Substitutions in a nanobody directed at a bacterial HAD family hydrolase

An aspartate on one helix of the target, a bacterial HAD family hydrolase, meets both the framework and the CDR3 loop of the nanobody examined here. Every structure and outcome below comes from computation, and nothing has been measured.

Target sequence: MYKLAIFDFDGTLVDSAPGIIDVMRQVVIEYDLHEDILTKWRDLVGVPLGKQMEIIFPNHSEEFWLEVADRYRAIYDGKTIEICPLFPDLISMLNSLRDAGIKISIASSKRRPLIEVVLDHHELSPYFEVVVGANDITHHKPHPESVHHTIKLLGVQHSDTVVIGDSIYDLEMARNAGVDAIGVTTGIHSKDILITADPLYIVDSLDDVARIILNGRSQKLA

Starting nanobody: EVQLVESGGGLVQPGGSLTLSCAASGFTFSDSNMAWYRQAPGKKRELVAAIFDNGAANYMDSVKGRFTISRDNAKNSVYLQMNSLRAEDTAVYYCARRDGYFGSYISWGQGTLVTVSS

This is the structural model for those sequences.
Amino acid sequence: MYKLAIFDFDGTLVDSAPGIIDVMRQVVIEYDLHEDILTKWRDLVGVPLGKQMEIIFPNHSEEFWLEVADRYRAIYDGKTIEICPLFPDLISMLNSLRDAGIKISIASSKRRPLIEVVLDHHELSPYFEVVVGANDITHHKPHPESVHHTIKLLGVQHSDTVVIGDSIYDLEMARNAGVDAIGVTTGIHSKDILITADPLYIVDSLDDVARIILNGRSQKLA
Amino acid sequence: EVQLVESGGGLVQPGGSLTLSCAASGFTFSDSNMAWYRQAPGKKRELVAAIFDNGAANYMDSVKGRFTISRDNAKNSVYLQMNSLRAEDTAVYYCARRDGYFGSYISWGQGTLVTVSS
Repeated sequence: MYKLAIFDFDGTLVDSAPGIIDVMRQVVIEYDLHEDILTKWRDLVGVPLGKQMEIIFPNHSEEFWLEVADRYRAIYDGKTIEICPLFPDLISMLNSLRDAGIKISIASSKRRPLIEVVLDHHELSPYFEVVVGANDITHHKPHPESVHHTIKLLGVQHSDTVVIGDSIYDLEMARNAGVDAIGVTTGIHSKDILITADPLYIVDSLDDVARIILNGRSQKLA
Repeated sequence: EVQLVESGGGLVQPGGSLTLSCAASGFTFSDSNMAWYRQAPGKKRELVAAIFDNGAANYMDSVKGRFTISRDNAKNSVYLQMNSLRAEDTAVYYCARRDGYFGSYISWGQGTLVTVSS
């Protein structure tokens, strides 16, 4: 029986990928960067911003990485609420898990203050026991630190924990932590990509996530 | 100990303006994310505006264009300029530090009452 569900944020709980890509496009235009940069960059939604800079600008200085990241933040941070609309089935899923006594947490590569502004705006903060952002950990996805930290803080078992995410980084994080994973097709990675991380399930909606978590409690008991 | 002291509330007519101030102490203000919340009688406390360490601001839809959040790191203060006030803006306004770990604020101020009434 699951006692803890750990969710990614962007592309999993909020439909933020279009808005994130729009901010990325604005930065690409402002810096007169080749359009290939946008293509490479958009595939990195779910990776921490600093690491994104290293990946897309491998032959540039750290000073350049920090400059571009600072510009992205200057645009993004003032649009955080606008960029992060809720998926239509989010609230029903959260209610189903809460009513079943399942603890709900976030493990994200986004900075925690940005996540919290969105949660507060939508009055969703009370649903979440723990919010772990990029700024709360040393080792980022697919490293299992965020999962181990959350499990330890909440006093649950790894066998009672499931991770839900829209990218292979989430699913690999779950594997590296020794917990079950559910992939969702609502975000950055396609089903074909998600399958490569061998999750327990892949589903197309948060209502389906809730159904699996509630039904999987019976199946996990033996 | 973290302290947040709000001031500047009062009675104002519709269409009027007020500036709320919040003096902060007991933490590194320049690294902190700050916000104003409000609570009208019989309603839940709601986020009005938030300002991050880098100065970027977010607003609830109903106040966007009328309210401006700002910060002065030298004075450890955050402000809310409220223009074109309406009756529905009547509430107790709370300053908050948003840098608590693991999904909650560490500190709230005592609140300052804003009444918009003809």

Numbering is sequential along each chain and follows no antibody scheme. The aspartate, target Asp120, forms a hydrogen bond with binder Tyr37 and a salt bridge with binder Arg98, while CDR2 lies against target Asp77, Ile81 and Val117. Substituted residues always belong to the binder, and their contact partners to the target. The starting nanobody is the first running best.

Variant 1 is Phe52Tyr + Asn54Asp + Tyr105Phe. In CDR2, Phe52 rests against target Asp77, Pro113, Leu114 and Val117, and Asn54 hydrogen-bonds to Asp77; Tyr105 in CDR3 has no steady partner. The variant ranks far worse and cannot be placed reliably on the target. Repulsion between the new Asp54 and target Asp77 is one plausible cause.

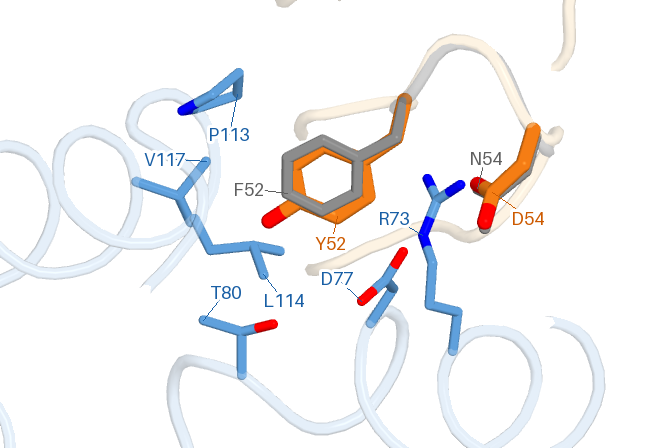
Phe52Tyr and Asn54Asp overlaid on the earlier pose, with old side chains gray, new ones orange, and target residues including Asp77 and Pro113 blue. The close-ups each come from a single predicted structure, whose polar contacts are dashed; the text follows the consensus of the predictions, so the two can differ.

Variant 2 is Ser32Asp + Phe52Leu + Asn58Ala. Ser32 in CDR1 lacks a steady contact, and Phe52 covers the patch around target Leu114. Asn58 in CDR2 hydrogen-bonds to the backbone of target Asp77, Thr80 and Ile81 and leans on Ile81 and Val117. The combination is predicted to be severely damaging. No dependable binding mode emerges, perhaps because alanine cannot make those bonds and leucine covers less surface.

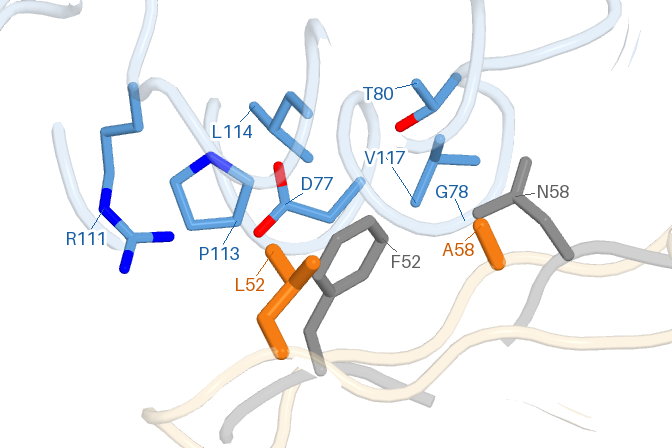
Asn58Ala and Phe52Leu beside target Asp77, Thr80, Leu114 and Val117.

Variant 3, Asn58Gln + Gly100Ala + Tyr105Ala, alters the same asparagine, the unengaged Tyr105, and CDR3 Gly100, whose backbone hydrogen-bonds to target Arg112. It ranks worse, and its placement is uncertain. Glutamine keeps the amide but may be too long to present it to the target backbone.

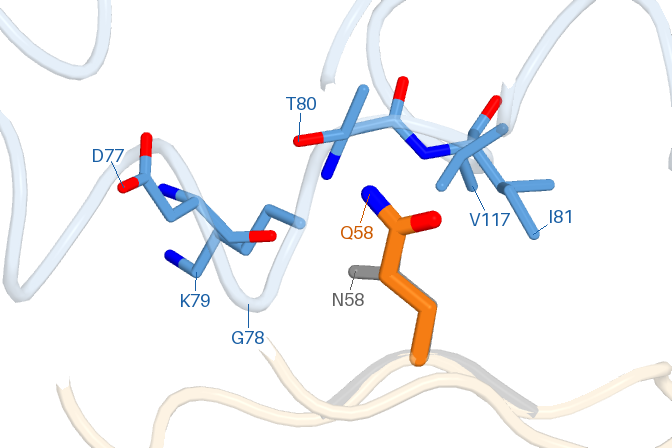
Asn58Gln overlaid on the earlier pose, near target Asp77, Thr80 and Ile81.

Variant 4 is Asn33Leu + Tyr101Val + Phe102Arg. Asn33 in CDR1 only grazes target Pro113; in CDR3, Tyr101 brushes Arg112 and Asp136, and Phe102 rests on His149. The variant is computed to be strongly favorable and becomes the running best. Leu33 now lies against target Pro113 and Val117, Val101 fits among Arg112, Val130, Val131 and Asp136, and Arg102 makes only marginal contact. New backbone hydrogen bonds join Val101 to target Val131 and binder Gly103 to target Glu129. Valine favors extended backbones and may help CDR3 pair with the target strand, though no substitution is tested alone.

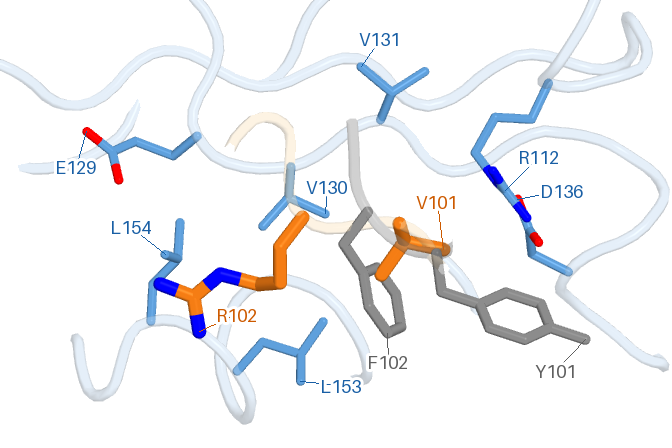
Tyr101Val and Phe102Arg with target Arg112, Val130, Val131 and Leu153.

Variant 5, Phe52Ile + Asn54Gln + Asn58His, replaces CDR2 residues that all touch target Asp77. It ranks far worse. Ile52 keeps the same neighbors, but Gln54 leaves Asp77 for Arg111, and His58 loses the hydrogen bonds to Thr80 and Ile81. The links from binder Tyr37 to target Asp120 and binder Asp53 to target Arg73 also disappear, suggesting a wider disturbance of the polar contacts.

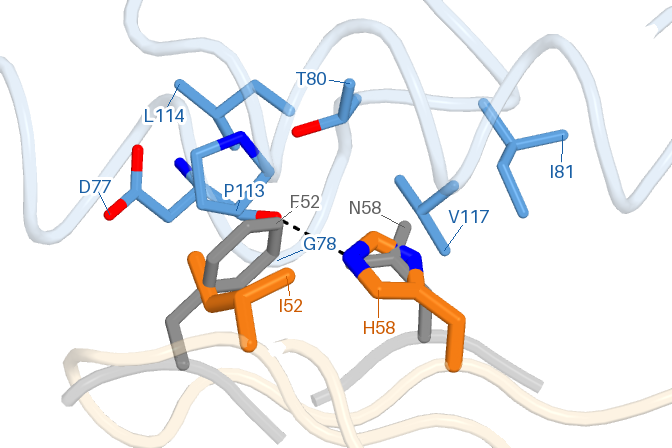
Asn58His and Phe52Ile with target Asp77, Ile81, Pro113 and Val117.

Variant 6 is Leu33Tyr + Asn58Asp + Val101Ile. Leu33 touches target Pro113 and Val117, Asn58 holds the backbone around Thr80, and Val101 pairs with Val131. The set is computed to be unfavorable. Tyr33 gains a hydrogen bond to target Asp120 and Ile101 reaches Leu153, but Asp58 loses the bond to Asp77, and binder Asp53 loses its salt bridge to Arg73. Aspartate's inability to donate a hydrogen bond to a backbone carbonyl may be responsible.

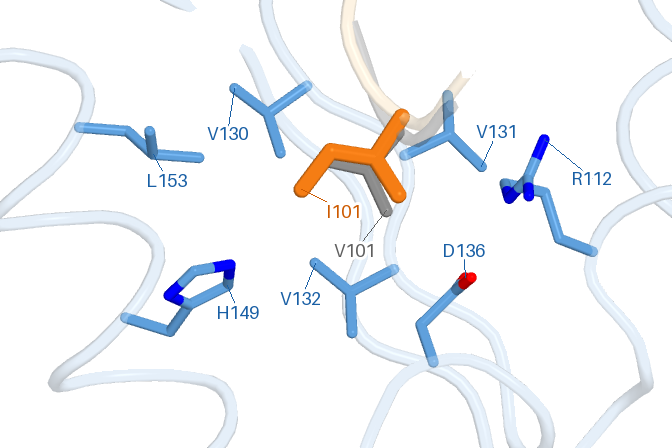
Val101Ile among target Arg112, Val130, Val131, Asp136 and Leu153.

Variant 7, Leu33His + Tyr59Arg + Val101Leu, changes the leucine on target Pro113 and Val117, a CDR2 tyrosine that skims Ile81, and the strand-pairing valine. It is predicted to be highly damaging. His33 loses Val117, and Arg59 finds no steady partner. Leu101 keeps its backbone bond but trades packing against Val130 and Val131 for His149, so poorer hydrophobic fit is a likely explanation.

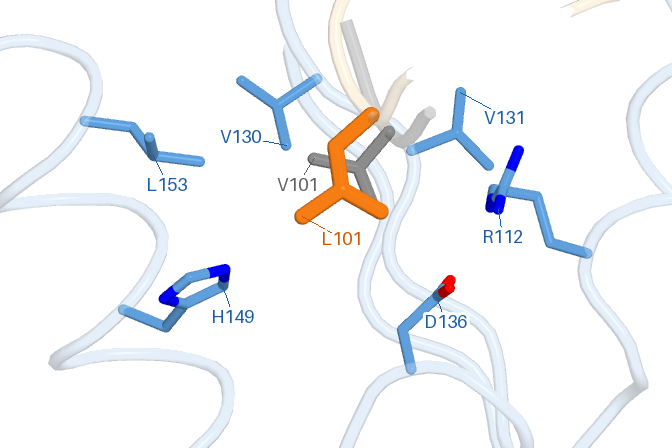
Val101Leu with target Val130, Val131, Asp136 and His149.

Variant 8 is Asn54His + Ala56His + Asn58Thr. Both asparagines hydrogen-bond to target Asp77, and Ala56 sits against it. The variant ranks far worse and yields no trustworthy pose. The histidines may crowd this part of CDR2, while threonine probably lacks the amide's reach.

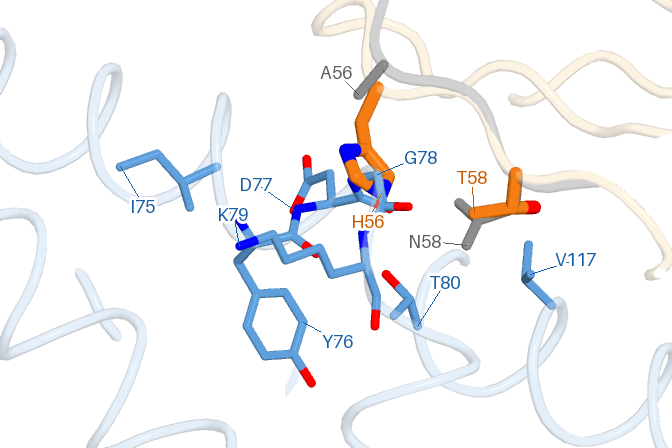
Asn58Thr and Ala56His overlaid on the earlier pose, near target Asp77, Gly78 and Thr80.

Variant 9 is Arg102Ser + Gly103Pro. Arg102 lightly touches target Glu129, Leu153 and Leu154, and Gly103 shares a backbone hydrogen bond with Glu129. The pair ranks better and is carried forward. Ser102 only grazes Glu129, while Pro103 settles against Ser125, Phe128 and Val131. Added packing and a stiffer loop may outweigh losing the glycine's bond and a salt bridge between binder Arg98 and target Glu116.

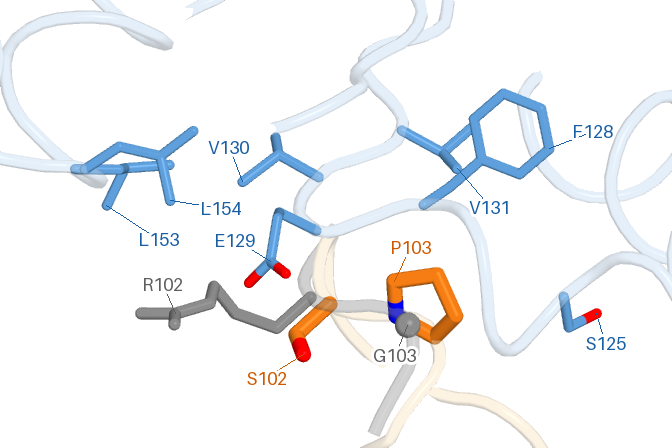
Gly103Pro and Arg102Ser with target Ser125, Phe128, Glu129 and Val131.

Variant 10, Asn58Phe + Gly100Gln, replaces the amide bound to the target backbone around Thr80 and the glycine bound to Arg112. It is computed to be strongly unfavorable, with no reliable complex. A phenyl ring cannot reproduce the amide's hydrogen bonds, which probably contributes.

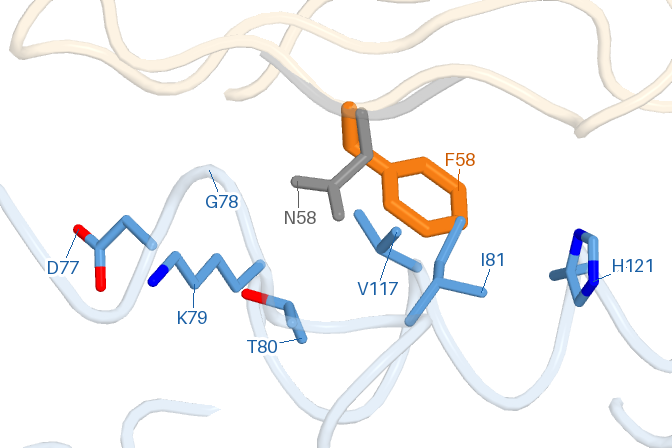
Asn58Phe overlaid on the earlier pose, near target Asp77, Ile81 and His121.

Variant 11, Asn58Ala + Gly100Pro + Val101Tyr, changes those same hydrogen-bonding residues and the valine lying against target Val130, Val131 and Asp136. It ranks far worse, and its position on the target is unresolved. Besides the missing amide, proline could distort CDR3, and tyrosine may be too bulky beside the strand.

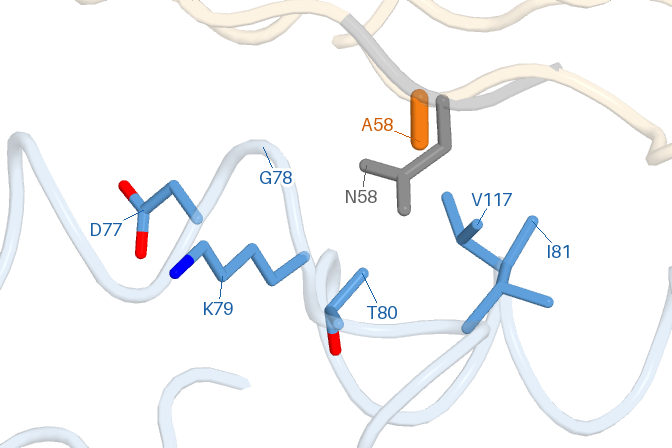
Asn58Ala with target Asp77, Thr80, Ile81 and Val117.

Variant 12 is Asp53Gln + Asn54Ile + Asn58Tyr. In the running best, Asp53 forms a salt bridge with target Arg111, and both asparagines bond to Asp77. The substitutions are predicted to be very damaging. No pose is dependable, plausibly because CDR2 gives up a charge and its short hydrogen-bonding side chains together.

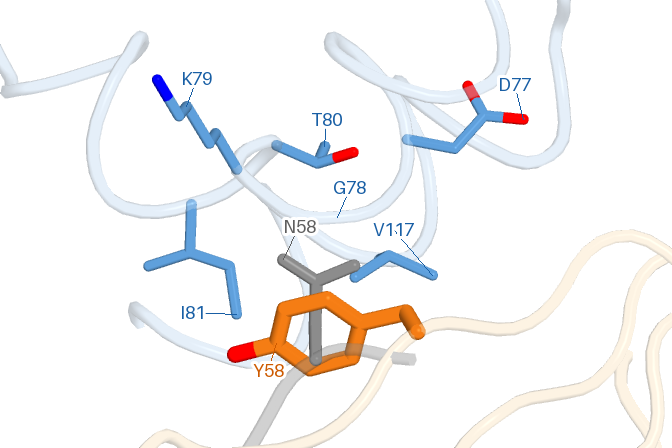
Asn58Tyr beside target Asp77, Gly78, Thr80 and Ile81.

Variant 13 is Asn58Trp + Gly100Ser + Pro103His. Asn58 holds the target backbone, Gly100 bonds to Arg112, and Pro103 rests on Ser125, Phe128 and Val131. The variant ranks far worse. Its contacts cannot be assigned with confidence, but tryptophan is probably too large for the asparagine's site.

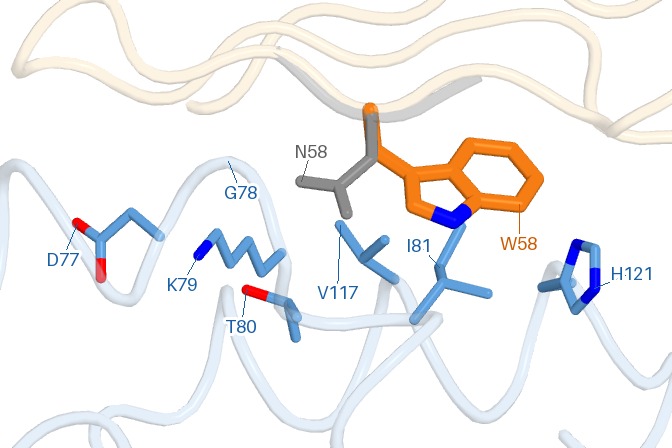
Asn58Trp overlaid on the earlier pose, near target Asp77, Ile81 and Val117.

Variant 14 is Leu33Tyr + Val101Ile + Ser102Arg. Leu33 lies on target Pro113 and Val117, Val101 on Val130, Val131 and Asp136, and Ser102 hardly reaches Glu129. The set is predicted to be advantageous and becomes the running best. Tyr33 keeps the packing and adds a hydrogen bond to target Asp120. Ile101 retains the strand pairing and reaches Arg112 and Leu153, while Arg102 lies against Leu153 and bonds to its backbone. Tyr33 and Ile101 also occur in variant 6, which points to Asn58Asp as the liability there, although the CDR3 backgrounds differ.

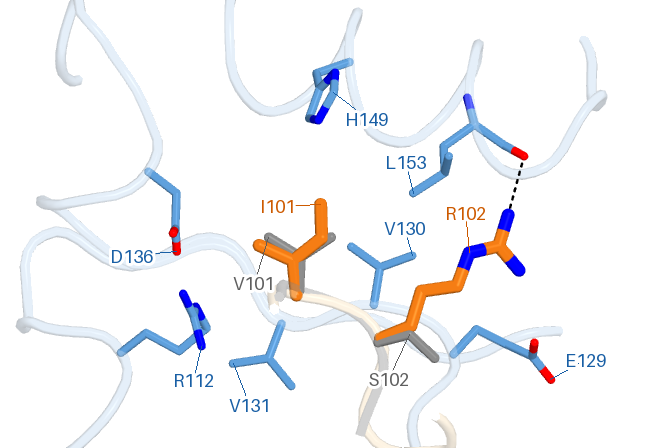
Val101Ile and Ser102Arg with target Arg112, Val130, Val131 and Leu153.

Variant 15 is Phe52Tyr + Ile101Gly. Phe52 covers the patch around target Leu114, and Ile101 contacts Arg112, Val130, Asp136 and Leu153. The pair is computed to be strongly unfavorable. Tyr52 keeps the same partners, but Gly101 retains only the backbone bond to Val131, and binder Arg102 loses its bond to Leu153. Lost packing is the likely cause, though a cost from the new hydroxyl cannot be excluded.

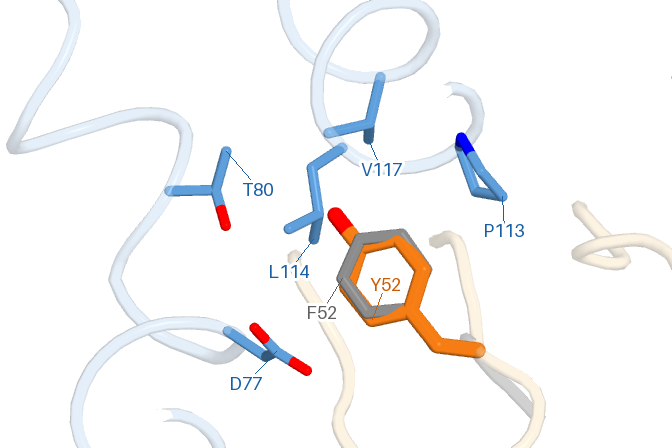
Phe52Tyr with target Asp77, Pro113, Leu114 and Val117.

The best design overall is variant 14, which ranks far better than the start and has a confidently predicted interface. Its net substitutions are Asn33Tyr + Tyr101Ile + Phe102Arg + Gly103Pro.

Final sequence: EVQLVESGGGLVQPGGSLTLSCAASGFTFSDSYMAWYRQAPGKKRELVAAIFDNGAANYMDSVKGRFTISRDNAKNSVYLQMNSLRAEDTAVYYCARRDGIRPSYISWGQGTLVTVSS

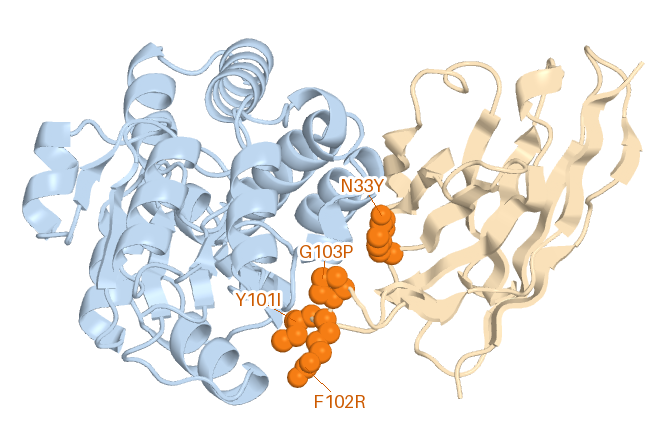
The whole final complex, with the target pale blue, the binder pale orange, and side chains that differ from the start as orange spheres.

Against the target's helices, the predictions favor a binder with Phe52 on the hydrophobic patch, Asp53 near target Arg73 and Arg111, a small Ala56, and short amides at 54 and 58. Asn58 appears especially well matched to the target backbone: every variant replacing it ranks lower, although each carries other substitutions. Around target Asp120, they favor hydrogen-bonding tyrosines at binder positions 33 and 37, with Leu47 supplying packing and Arg98 the opposite charge.

Along the target strand, the predictions favor a beta-branched hydrophobic residue at binder position 101, paired by its backbone with target Val131 and flanked by Gly100, Arg102 and Pro103. The evidence for Gly100 is weaker, since it only changes together with Asn58. They disfavor combinations that replace Phe52, alter the length, charge or bulk of the CDR2 asparagines, or put glycine, leucine or tyrosine at position 101.